# Nanobody variants against a bacterial glyoxalase/bleomycin resistance protein

Target, a bacterial glyoxalase/bleomycin resistance protein: MENKWDGLITFFGTKDLEVTHKFYNKLLGLPLYKDQGECRIYSVPGGGKIGFCTHLSVVIGDKSPIITLLAKDVDNIYARIVESGFSIPKLPEENKKFNIYHFFVNDPNGYTVEIQKFLD

Starting binder, a 122-residue nanobody: EVKLVESGGGLVQPGGSLRLSCAASGFTSGILLMAWYRQTPGKQRDLVADIFWFDPPLYGDSVKGRFTISRDNTKNTVYLQMNSLKPEDTAVYYCTAWYWPNRGGGGVDMSWGQGTQVTVSS

Structure prediction before any mutation:
Amino acid sequence: MENKWDGLITFFGTKDLEVTHKFYNKLLGLPLYKDQGECRIYSVPGGGKIGFCTHLSVVIGDKSPIITLLAKDVDNIYARIVESGFSIPKLPEENKKFNIYHFFVNDPNGYTVEIQKFLD
Amino acid sequence: EVKLVESGGGLVQPGGSLRLSCAASGFTSGILLMAWYRQTPGKQRDLVADIFWFDPPLYGDSVKGRFTISRDNTKNTVYLQMNSLKPEDTAVYYCTAWYWPNRGGGGVDMSWGQGTQVTVSS
Repeated sequence: MENKWDGLITFFGTKDLEVTHKFYNKLLGLPLYKDQGECRIYSVPGGGKIGFCTHLSVVIGDKSPIITLLAKDVDNIYARIVESGFSIPKLPEENKKFNIYHFFVNDPNGYTVEIQKFLD
Repeated sequence: EVKLVESGGGLVQPGGSLRLSCAASGFTSGILLMAWYRQTPGKQRDLVADIFWFDPPLYGDSVKGRFTISRDNTKNTVYLQMNSLKPEDTAVYYCTAWYWPNRGGGGVDMSWGQGTQVTVSS
């Protein structure tokens, strides 16, 4: 059976492409994949892409969406974000139910971003 | 809400220097970005410089090499050192900040200061 899919992009709304770029490209290090004027798309090394468009609304529910970025060194990313002046209420911690080590931060649009690694 | 107060503007001769300050106060759970813009009458506000933690500061083309932005995170204050001033630098200079408000979990808000006048004239 042949694989017919070449990739995945998830799109989110944003009110400000430049501030979003500062967060995802400059702070978090995601490469810019495409700039389409009203949209910018970032690659997540290891797979997938996330895009942000000004013509889409920012929609945030009680506990979703969650943008999870997998990383080998969760503590280093935590330190980078704190050095930028963020107040992150919880230190990175283990969650034994899912066997993960993670923390959460809000992006400039209000989306929940999870920085995580699997411990297995 | 974050309040921004600019200071340090004034009258200076060509070739002179000024140092602008912008102090941020009020509730915030973090400041993402601070910047200086300038505006002459009848024109749009132009970026002069911005400062962000993990990159070199960004400067407008007409001020590169002459202006330096810096930040004191302990006071939530940014500075704009303006050297080799020219008559075309005459403008109202505005400080801005993008920040996370407390109590919301929402995205960033943006604040502008009231502006400080810089006049470069003989």

The target site combined helical residues, including Val19, Lys22, Phe23, Lys26, Leu27 and Ser84, with loop residues such as Asp16, Ile60 and Phe86 and the stretch from Asn106 to Gly110. Numbering is sequential along each chain and follows no antibody scheme.

All structures and binding outcomes here came from a prediction model, and none was measured. The starting binder could not be placed reliably on the target. Each trial mutated the best design so far, called the parent sequence.

## Trial 1

Mutating methionine 110 to arginine in CDR3 was predicted to enhance affinity relative to the starting binder. The complex became well defined, with binder Arg110 just reaching target Asp16. Charge attraction may have helped, though so light a contact was only a partial explanation. The mutation was kept.

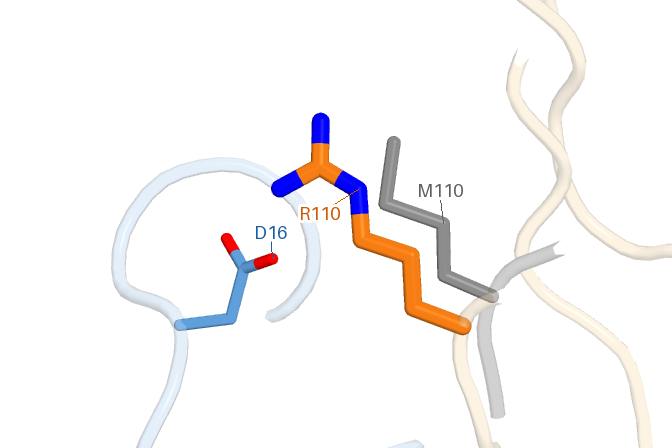
Methionine 110 to arginine is shown near target Asp16, with the old side chain gray, the new one orange and the target blue. Dashes in these pictures mark polar contacts in a single prediction; only those that persist from model to model count as bonds in the text.

## Trial 2

Here phenylalanine 52 to asparagine in CDR2 and tryptophan 100 to lysine in CDR3 were examined. Predicted binding was greatly diminished, and both were dropped. Binder Phe52 had rested against target Lys22 and Lys26, and binder Trp100 against target Phe86, Asp107 and Pro108. The variant had no reliable placement, perhaps because polar side chains could not replace that aromatic packing.

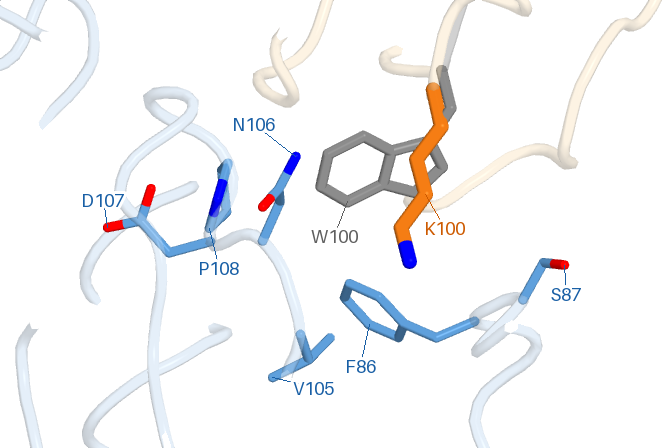
Tryptophan 100 to lysine is overlaid on the parent pose near target Phe86, Asp107 and Pro108.

## Trial 3

For phenylalanine 54 to asparagine in CDR2, the model expected binding to rise. The ring had lain against target Lys26, Leu27 and Ser84, whereas asparagine made no consistent contact. Binder Trp53, however, gained packing against target Arg80 and Glu83, suggesting that removing one bulky ring let its neighbour settle. The mutation was carried forward.

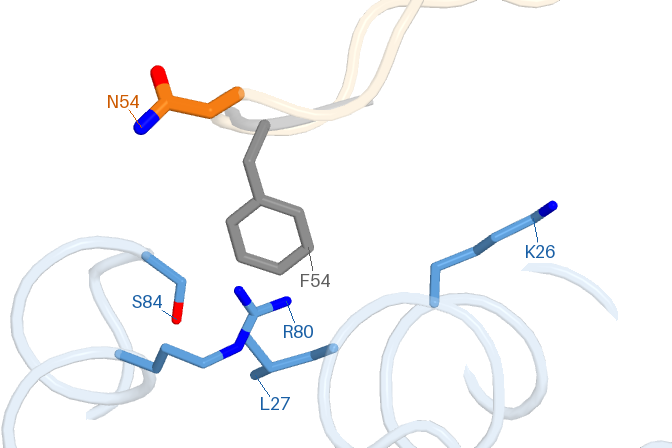
Phenylalanine 54 to asparagine is shown with target Lys26, Leu27, Arg80 and Ser84.

## Trial 4

Tryptophan 53 to glycine, asparagine 54 to glycine, aspartate 55 to threonine and tryptophan 100 to phenylalanine were together predicted to reduce affinity. Binder Trp53 had contacted target Leu27, Arg80, Glu83 and Ser84, hydrogen bonding to the Glu83 backbone; glycine only grazed Ser84. Binder Thr55 still met target Lys26, and binder Phe100 kept target Phe86 but lost the hydrogen bond to the target's Gly85 backbone. Lost contacts or a floppier CDR2 may have been responsible. The parent sequence stood.

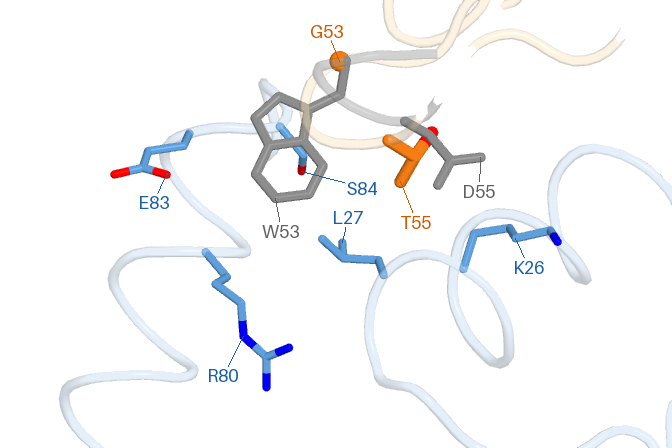
Tryptophan 53 to glycine and aspartate 55 to threonine are shown with target Lys26, Leu27, Glu83 and Ser84.

## Trial 5

This trial examined tryptophan 98 to isoleucine in CDR3. Modelled binding was sharply diminished, and the mutation was discarded. Isoleucine kept contact with target Val19 but lost the indole's packing and hydrogen bond with target Asp16. Binder Phe52 also lost target Lys26 and Leu27. In this sequence, a new hydrogen bond from binder Asn54 to the target's Glu83 backbone apparently could not compensate.

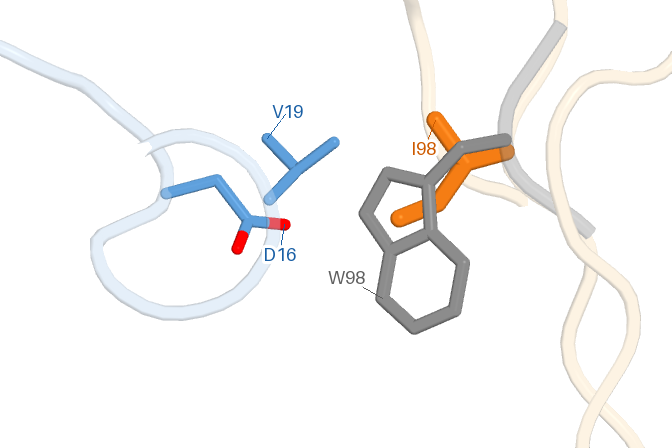
Tryptophan 98 to isoleucine is shown with target Asp16 and Val19.

## Trial 6

For valine 108 to lysine in CDR3, the model expected binding to fall steeply. Binder Val108 had packed against target Pro108 and shared a backbone hydrogen bond with it. Lysine left the binding mode unresolved, plausibly because a long, charged side chain suited this nonpolar spot poorly. Valine stayed.

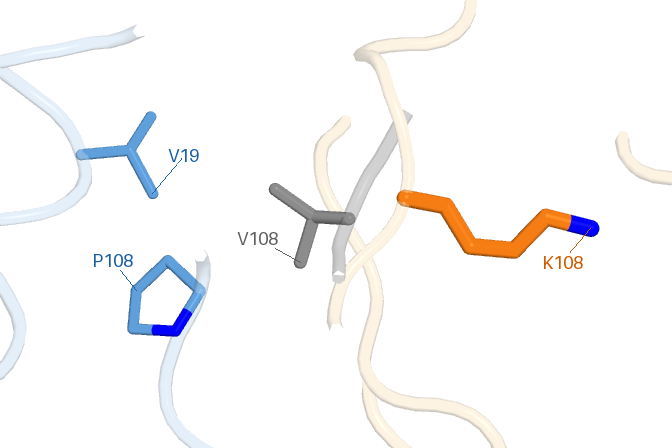
Valine 108 to lysine is shown with target Val19 and Pro108.

## Trial 7

Leucine 32 to phenylalanine, aspartate 55 to lysine, glycine 106 to aspartate and valine 108 to isoleucine were predicted to reduce affinity greatly. In the parent sequence, these positions had respectively met target Phe86, Lys26, Asn109 (lightly) and Pro108. No dependable complex emerged, and the set was rejected. Crowding, or repulsion between binder Lys55 and target Lys26, could have contributed.

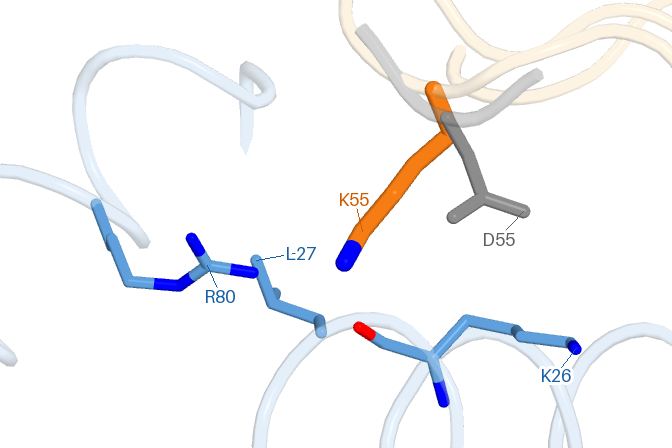
Aspartate 55 to lysine is overlaid on the parent pose near target Lys26, Leu27 and Arg80.

## Trial 8

Here glycine 106 to serine in CDR3 was examined. Predicted binding was essentially unaffected. Glycine had brushed target Asn106, Asn109 and Gly110, and serine brushed only Asn109, so the small hydroxyl side chain seemed to add little. The parent sequence was retained.

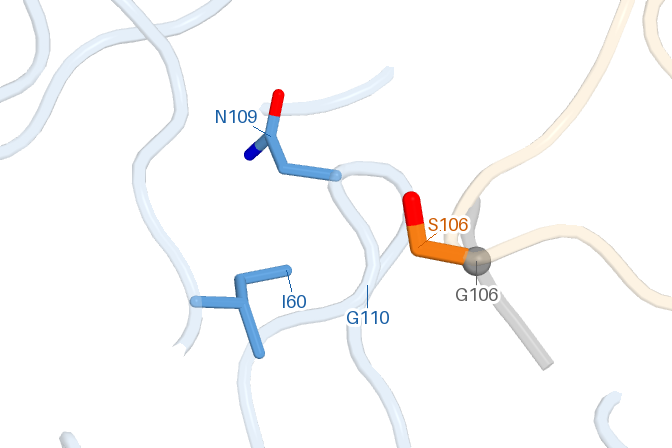
Glycine 106 to serine is shown with target Ile60, Asn109 and Gly110.

## Trial 9

For leucine 32 to glycine, aspartate 50 to proline, leucine 58 to isoleucine and valine 108 to leucine, the model expected binding to fall sharply. Binder Leu32 and Val108 had packed against target Phe86 and Pro108, respectively. Binder Asp50 had formed a salt bridge with target Lys22, which binder Leu58 grazed. The variant could not be positioned confidently and was dropped. Losing the charge pair or the CDR1 packing was a plausible cause, but neither was isolated.

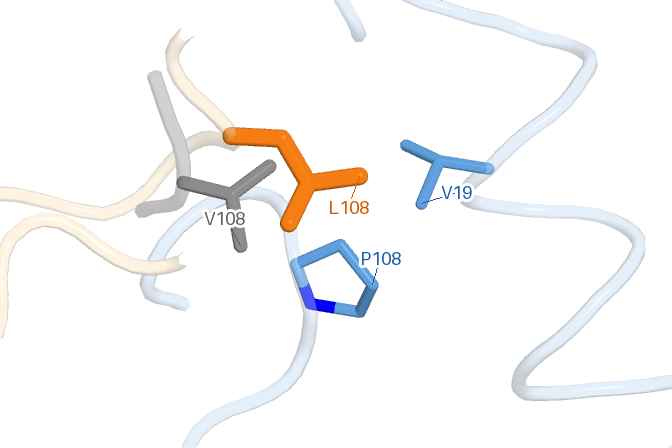
Valine 108 to leucine is overlaid on the parent pose near target Val19 and Pro108.

## Trial 10

Leucine 32 to tyrosine, tryptophan 53 to serine, glycine 107 to threonine and valine 108 to tyrosine were predicted to reduce affinity severely. The parent's contacts around target Ser84, Phe86 and Pro108 gave way to an uncertain placement. The tyrosines may have crowded the interface, while serine offered much less packing surface than tryptophan. None was kept.

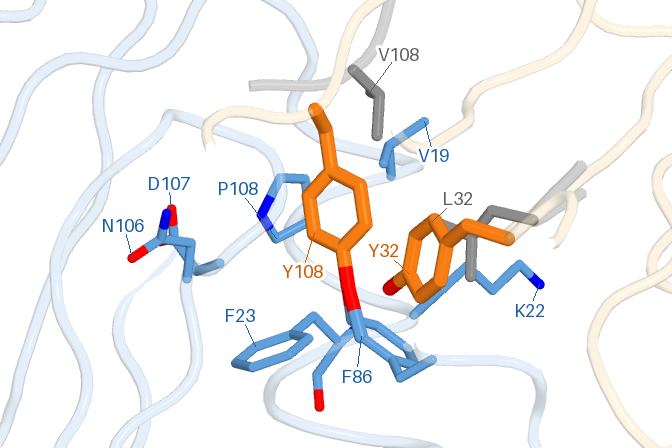
Valine 108 to tyrosine and leucine 32 to tyrosine are shown with target Val19, Phe23, Phe86 and Pro108.

## Trial 11

This trial examined aspartate 55 to threonine, leucine 58 to aspartate, tryptophan 98 to valine and glycine 106 to threonine. Predicted binding was enhanced, and all four entered the parent sequence.

Where leucine had only grazed target Lys22, binder Asp58 formed salt bridges with target Lys22 and Lys26. Binder Thr55 added a hydrogen bond to target Lys26, and binder Thr106 reached target Ile60. Binder Val98 kept target Val19 but lost Asp16, as isoleucine had in trial 5. Better pairing with the lysines may have offset that loss, although no mutation could be credited alone.

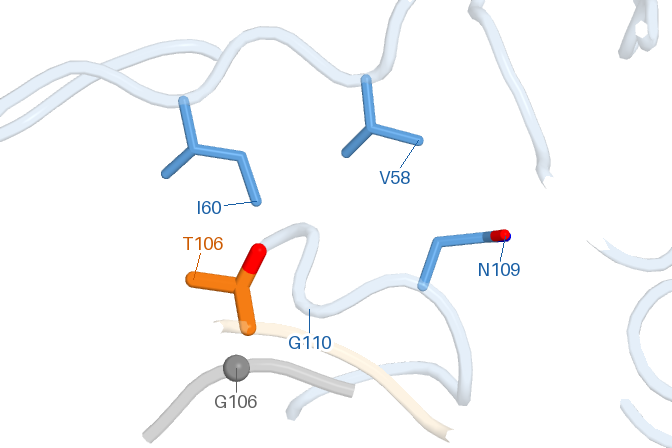
Glycine 106 to threonine is shown with target Val58, Ile60, Asn109 and Gly110.

## Trial 12

For valine 108 to tryptophan, the model expected a large fall in binding. Tryptophan preserved the contacts with target Pro108 and added target Val19, Phe23 and Phe86. However, binder Leu32 lost target Val19, and binder Phe52 lost target Val19 and Phe86. The large ring seemed to gain its contacts by displacing other binder residues, and valine was retained.

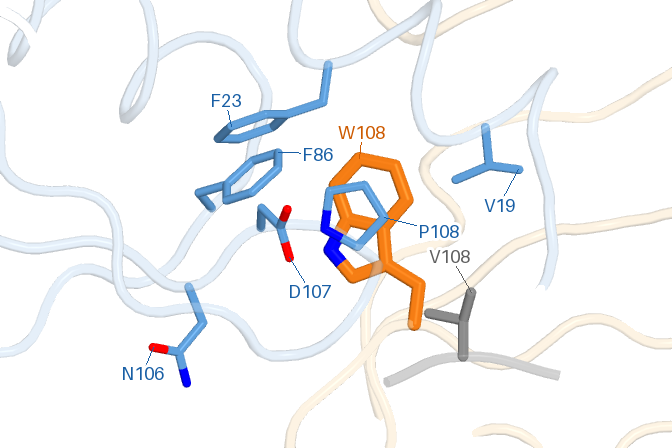
Valine 108 to tryptophan is shown with target Val19, Phe23, Phe86 and Pro108.

## Trial 13

Tryptophan 53 to leucine and threonine 106 to tyrosine, compared with the parent sequence, were predicted to enhance affinity. Binder Leu53 kept target Gly85 and Phe86 but released Ser84, whose backbone gained a hydrogen bond with binder Asn54. Binder Tyr106 lay against target Ile60, as threonine had. A better-seated CDR2 or broader aromatic packing could have explained the gain. Both mutations were carried forward.

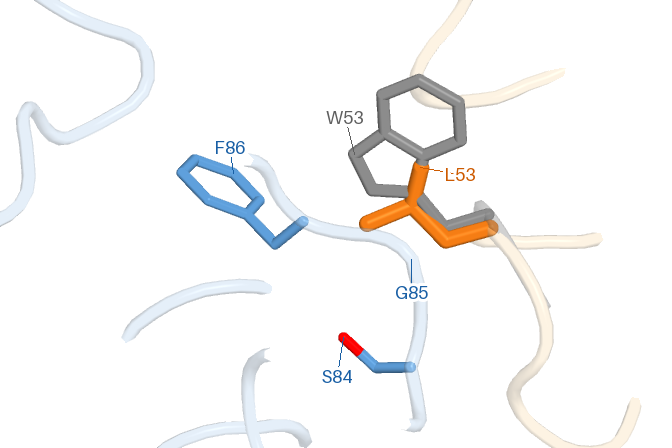
Tryptophan 53 to leucine is shown with target Ser84, Gly85 and Phe86.

## Trial 14

Here threonine 55 to phenylalanine in CDR2 was examined. Computed binding was about the same. The ring still lay against target Lys26 but exchanged the hydrogen bond for packing with target Leu27 and Ser84, apparently an even trade. Threonine stayed.

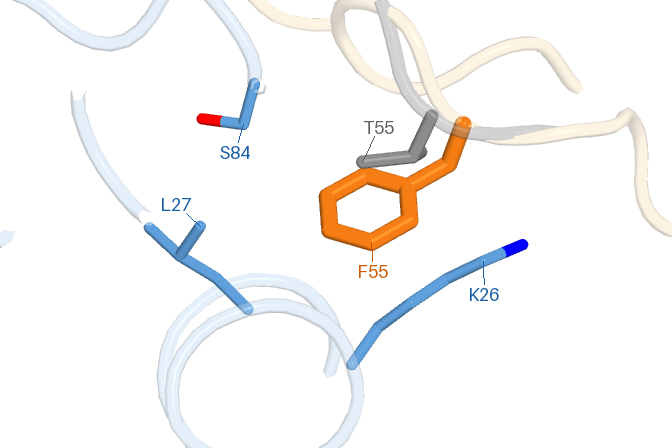
Threonine 55 to phenylalanine is shown with target Lys26, Leu27 and Ser84.

## Trial 15

For leucine 32 to tryptophan and phenylalanine 52 to serine, the model expected binding to drop steeply. Binder Trp32 kept target Phe86 and Pro108 and spread onto Val19, Lys22 and Phe23. Binder Ser52 lost target Leu27 and scarcely reached Lys22, while binder Asn54 lost its hydrogen bonds to target Ser84. Extra CDR1 bulk apparently could not replace the CDR2 contacts, and the pair was rejected.

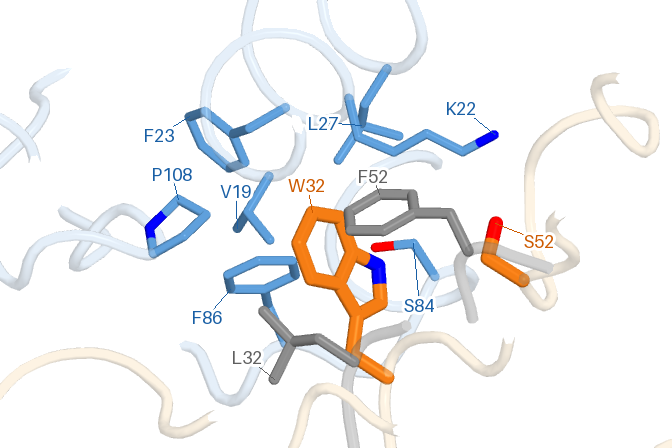
Leucine 32 to tryptophan and phenylalanine 52 to serine are shown with target Lys22, Leu27, Phe86 and Pro108.

## Trial 16

Phenylalanine 52 to tryptophan, leucine 53 to glutamine, tyrosine 106 to asparagine and glycine 107 to serine were predicted to reduce affinity greatly. Binder Trp52 lost target Leu27 and replaced binder Asn54 in hydrogen bonding to target Ser84. Binder Gln53 left target Gly85 and Phe86, and binder Asn106 left target Ile60. Disrupted nonpolar packing may have outweighed the new contacts. The parent sequence stood.

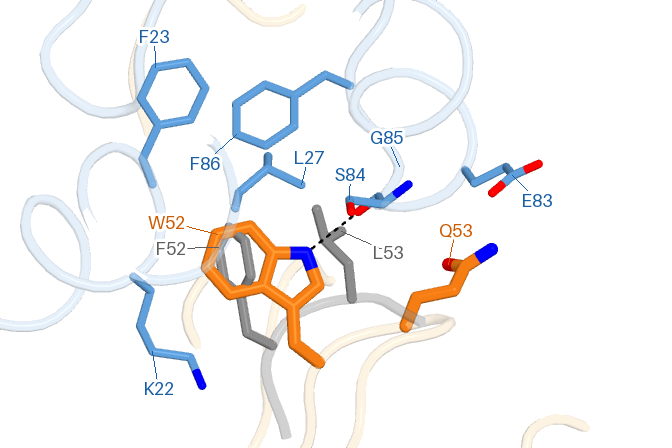
Phenylalanine 52 to tryptophan and leucine 53 to glutamine are shown with target Lys22, Leu27, Ser84 and Phe86.

## Trial 17

This trial examined phenylalanine 52 to arginine and glycine 107 to tyrosine. Predicted binding was severely diminished, and neither was kept. Binder Phe52 had packed against target Lys22 and Leu27, while binder Gly107 skimmed target Pro108 through Gly110. No clear binding mode remained, possibly because arginine brought positive charge near the target's lysines or tyrosine crowded CDR3.

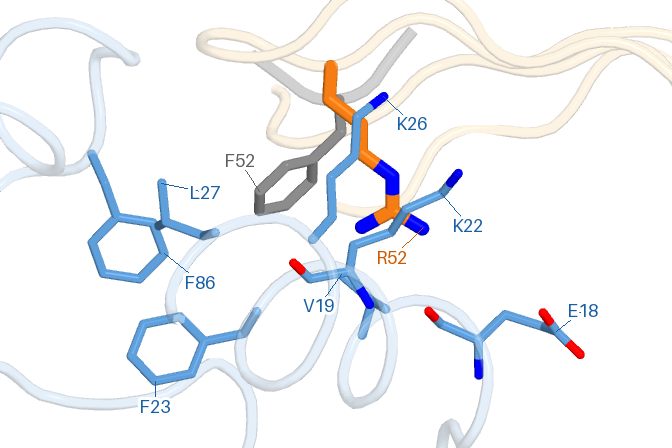
Phenylalanine 52 to arginine is overlaid on the parent pose near target Lys22, Lys26 and Leu27.

## Trial 18

For valine 98 to leucine, the model expected binding to fall. Both side chains rested against target Val19, and binder Leu32 and Trp100 even gained packing, so the contacts did not explain the result. Valine was retained.

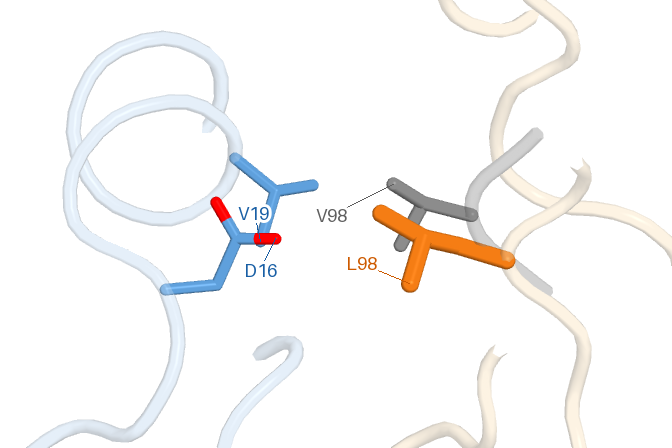
Valine 98 to leucine is shown with target Asp16 and Val19.

## The final design

The trial 13 variant ranked best overall, with a confidently modelled interface and far better predicted binding than the start. It carried the new residues Leu53, Asn54, Thr55, Asp58, Val98, Tyr106 and Arg110.

Final sequence: EVKLVESGGGLVQPGGSLRLSCAASGFTSGILLMAWYRQTPGKQRDLVADIFLNTPPDYGDSVKGRFTISRDNTKNTVYLQMNSLKPEDTAVYYCTAVYWPNRGGYGVDRSWGQGTQVTVSS

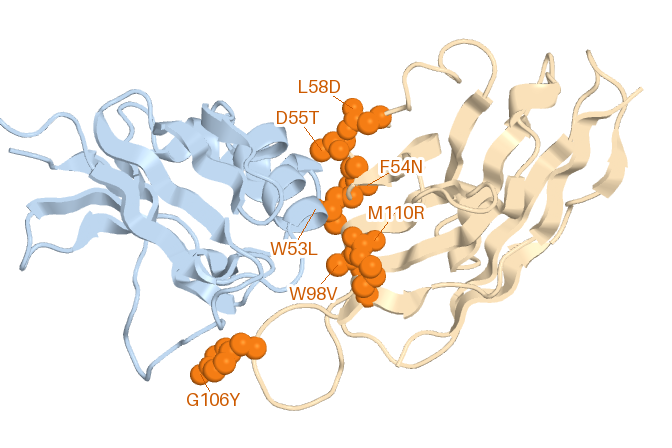
The final complex is shown with the target pale blue, the binder pale orange and the side chains that differ from the start as orange spheres.

## What this target wants from a binder

The predictions favored complementary charges: binder Asp50 and Asp58 against target Lys22, with Asp58 also reaching target Lys26, and binder Arg110 against target Asp16. Beside target Lys26, binder position 55 accepted either threonine or phenylalanine. At binder position 54, asparagine was preferred to phenylalanine and ultimately hydrogen bonded to the target's Ser84 backbone.

They also favored nonpolar packing of the appropriate size. The binder's Leu32, Leu53 and Trp100 covered the target's Phe86 and Pro108 patch, its Phe52 lay against target Lys22 and Leu27, its Leu33 and Val98 met target Val19, and its Tyr106 met target Ile60. Compact binder Val108 paired with target Pro108, and every variant replacing it ranked far lower.

The predictions argued against lysine or tryptophan at binder position 108, and against leucine in place of Val98. Variants replacing binder Leu32 or Phe52, or adding positive charge near the target's lysines, also fared poorly, though always alongside other mutations. Overall, the predictions favored side chains that fitted with their neighbours over larger ones that merely touched more of the target.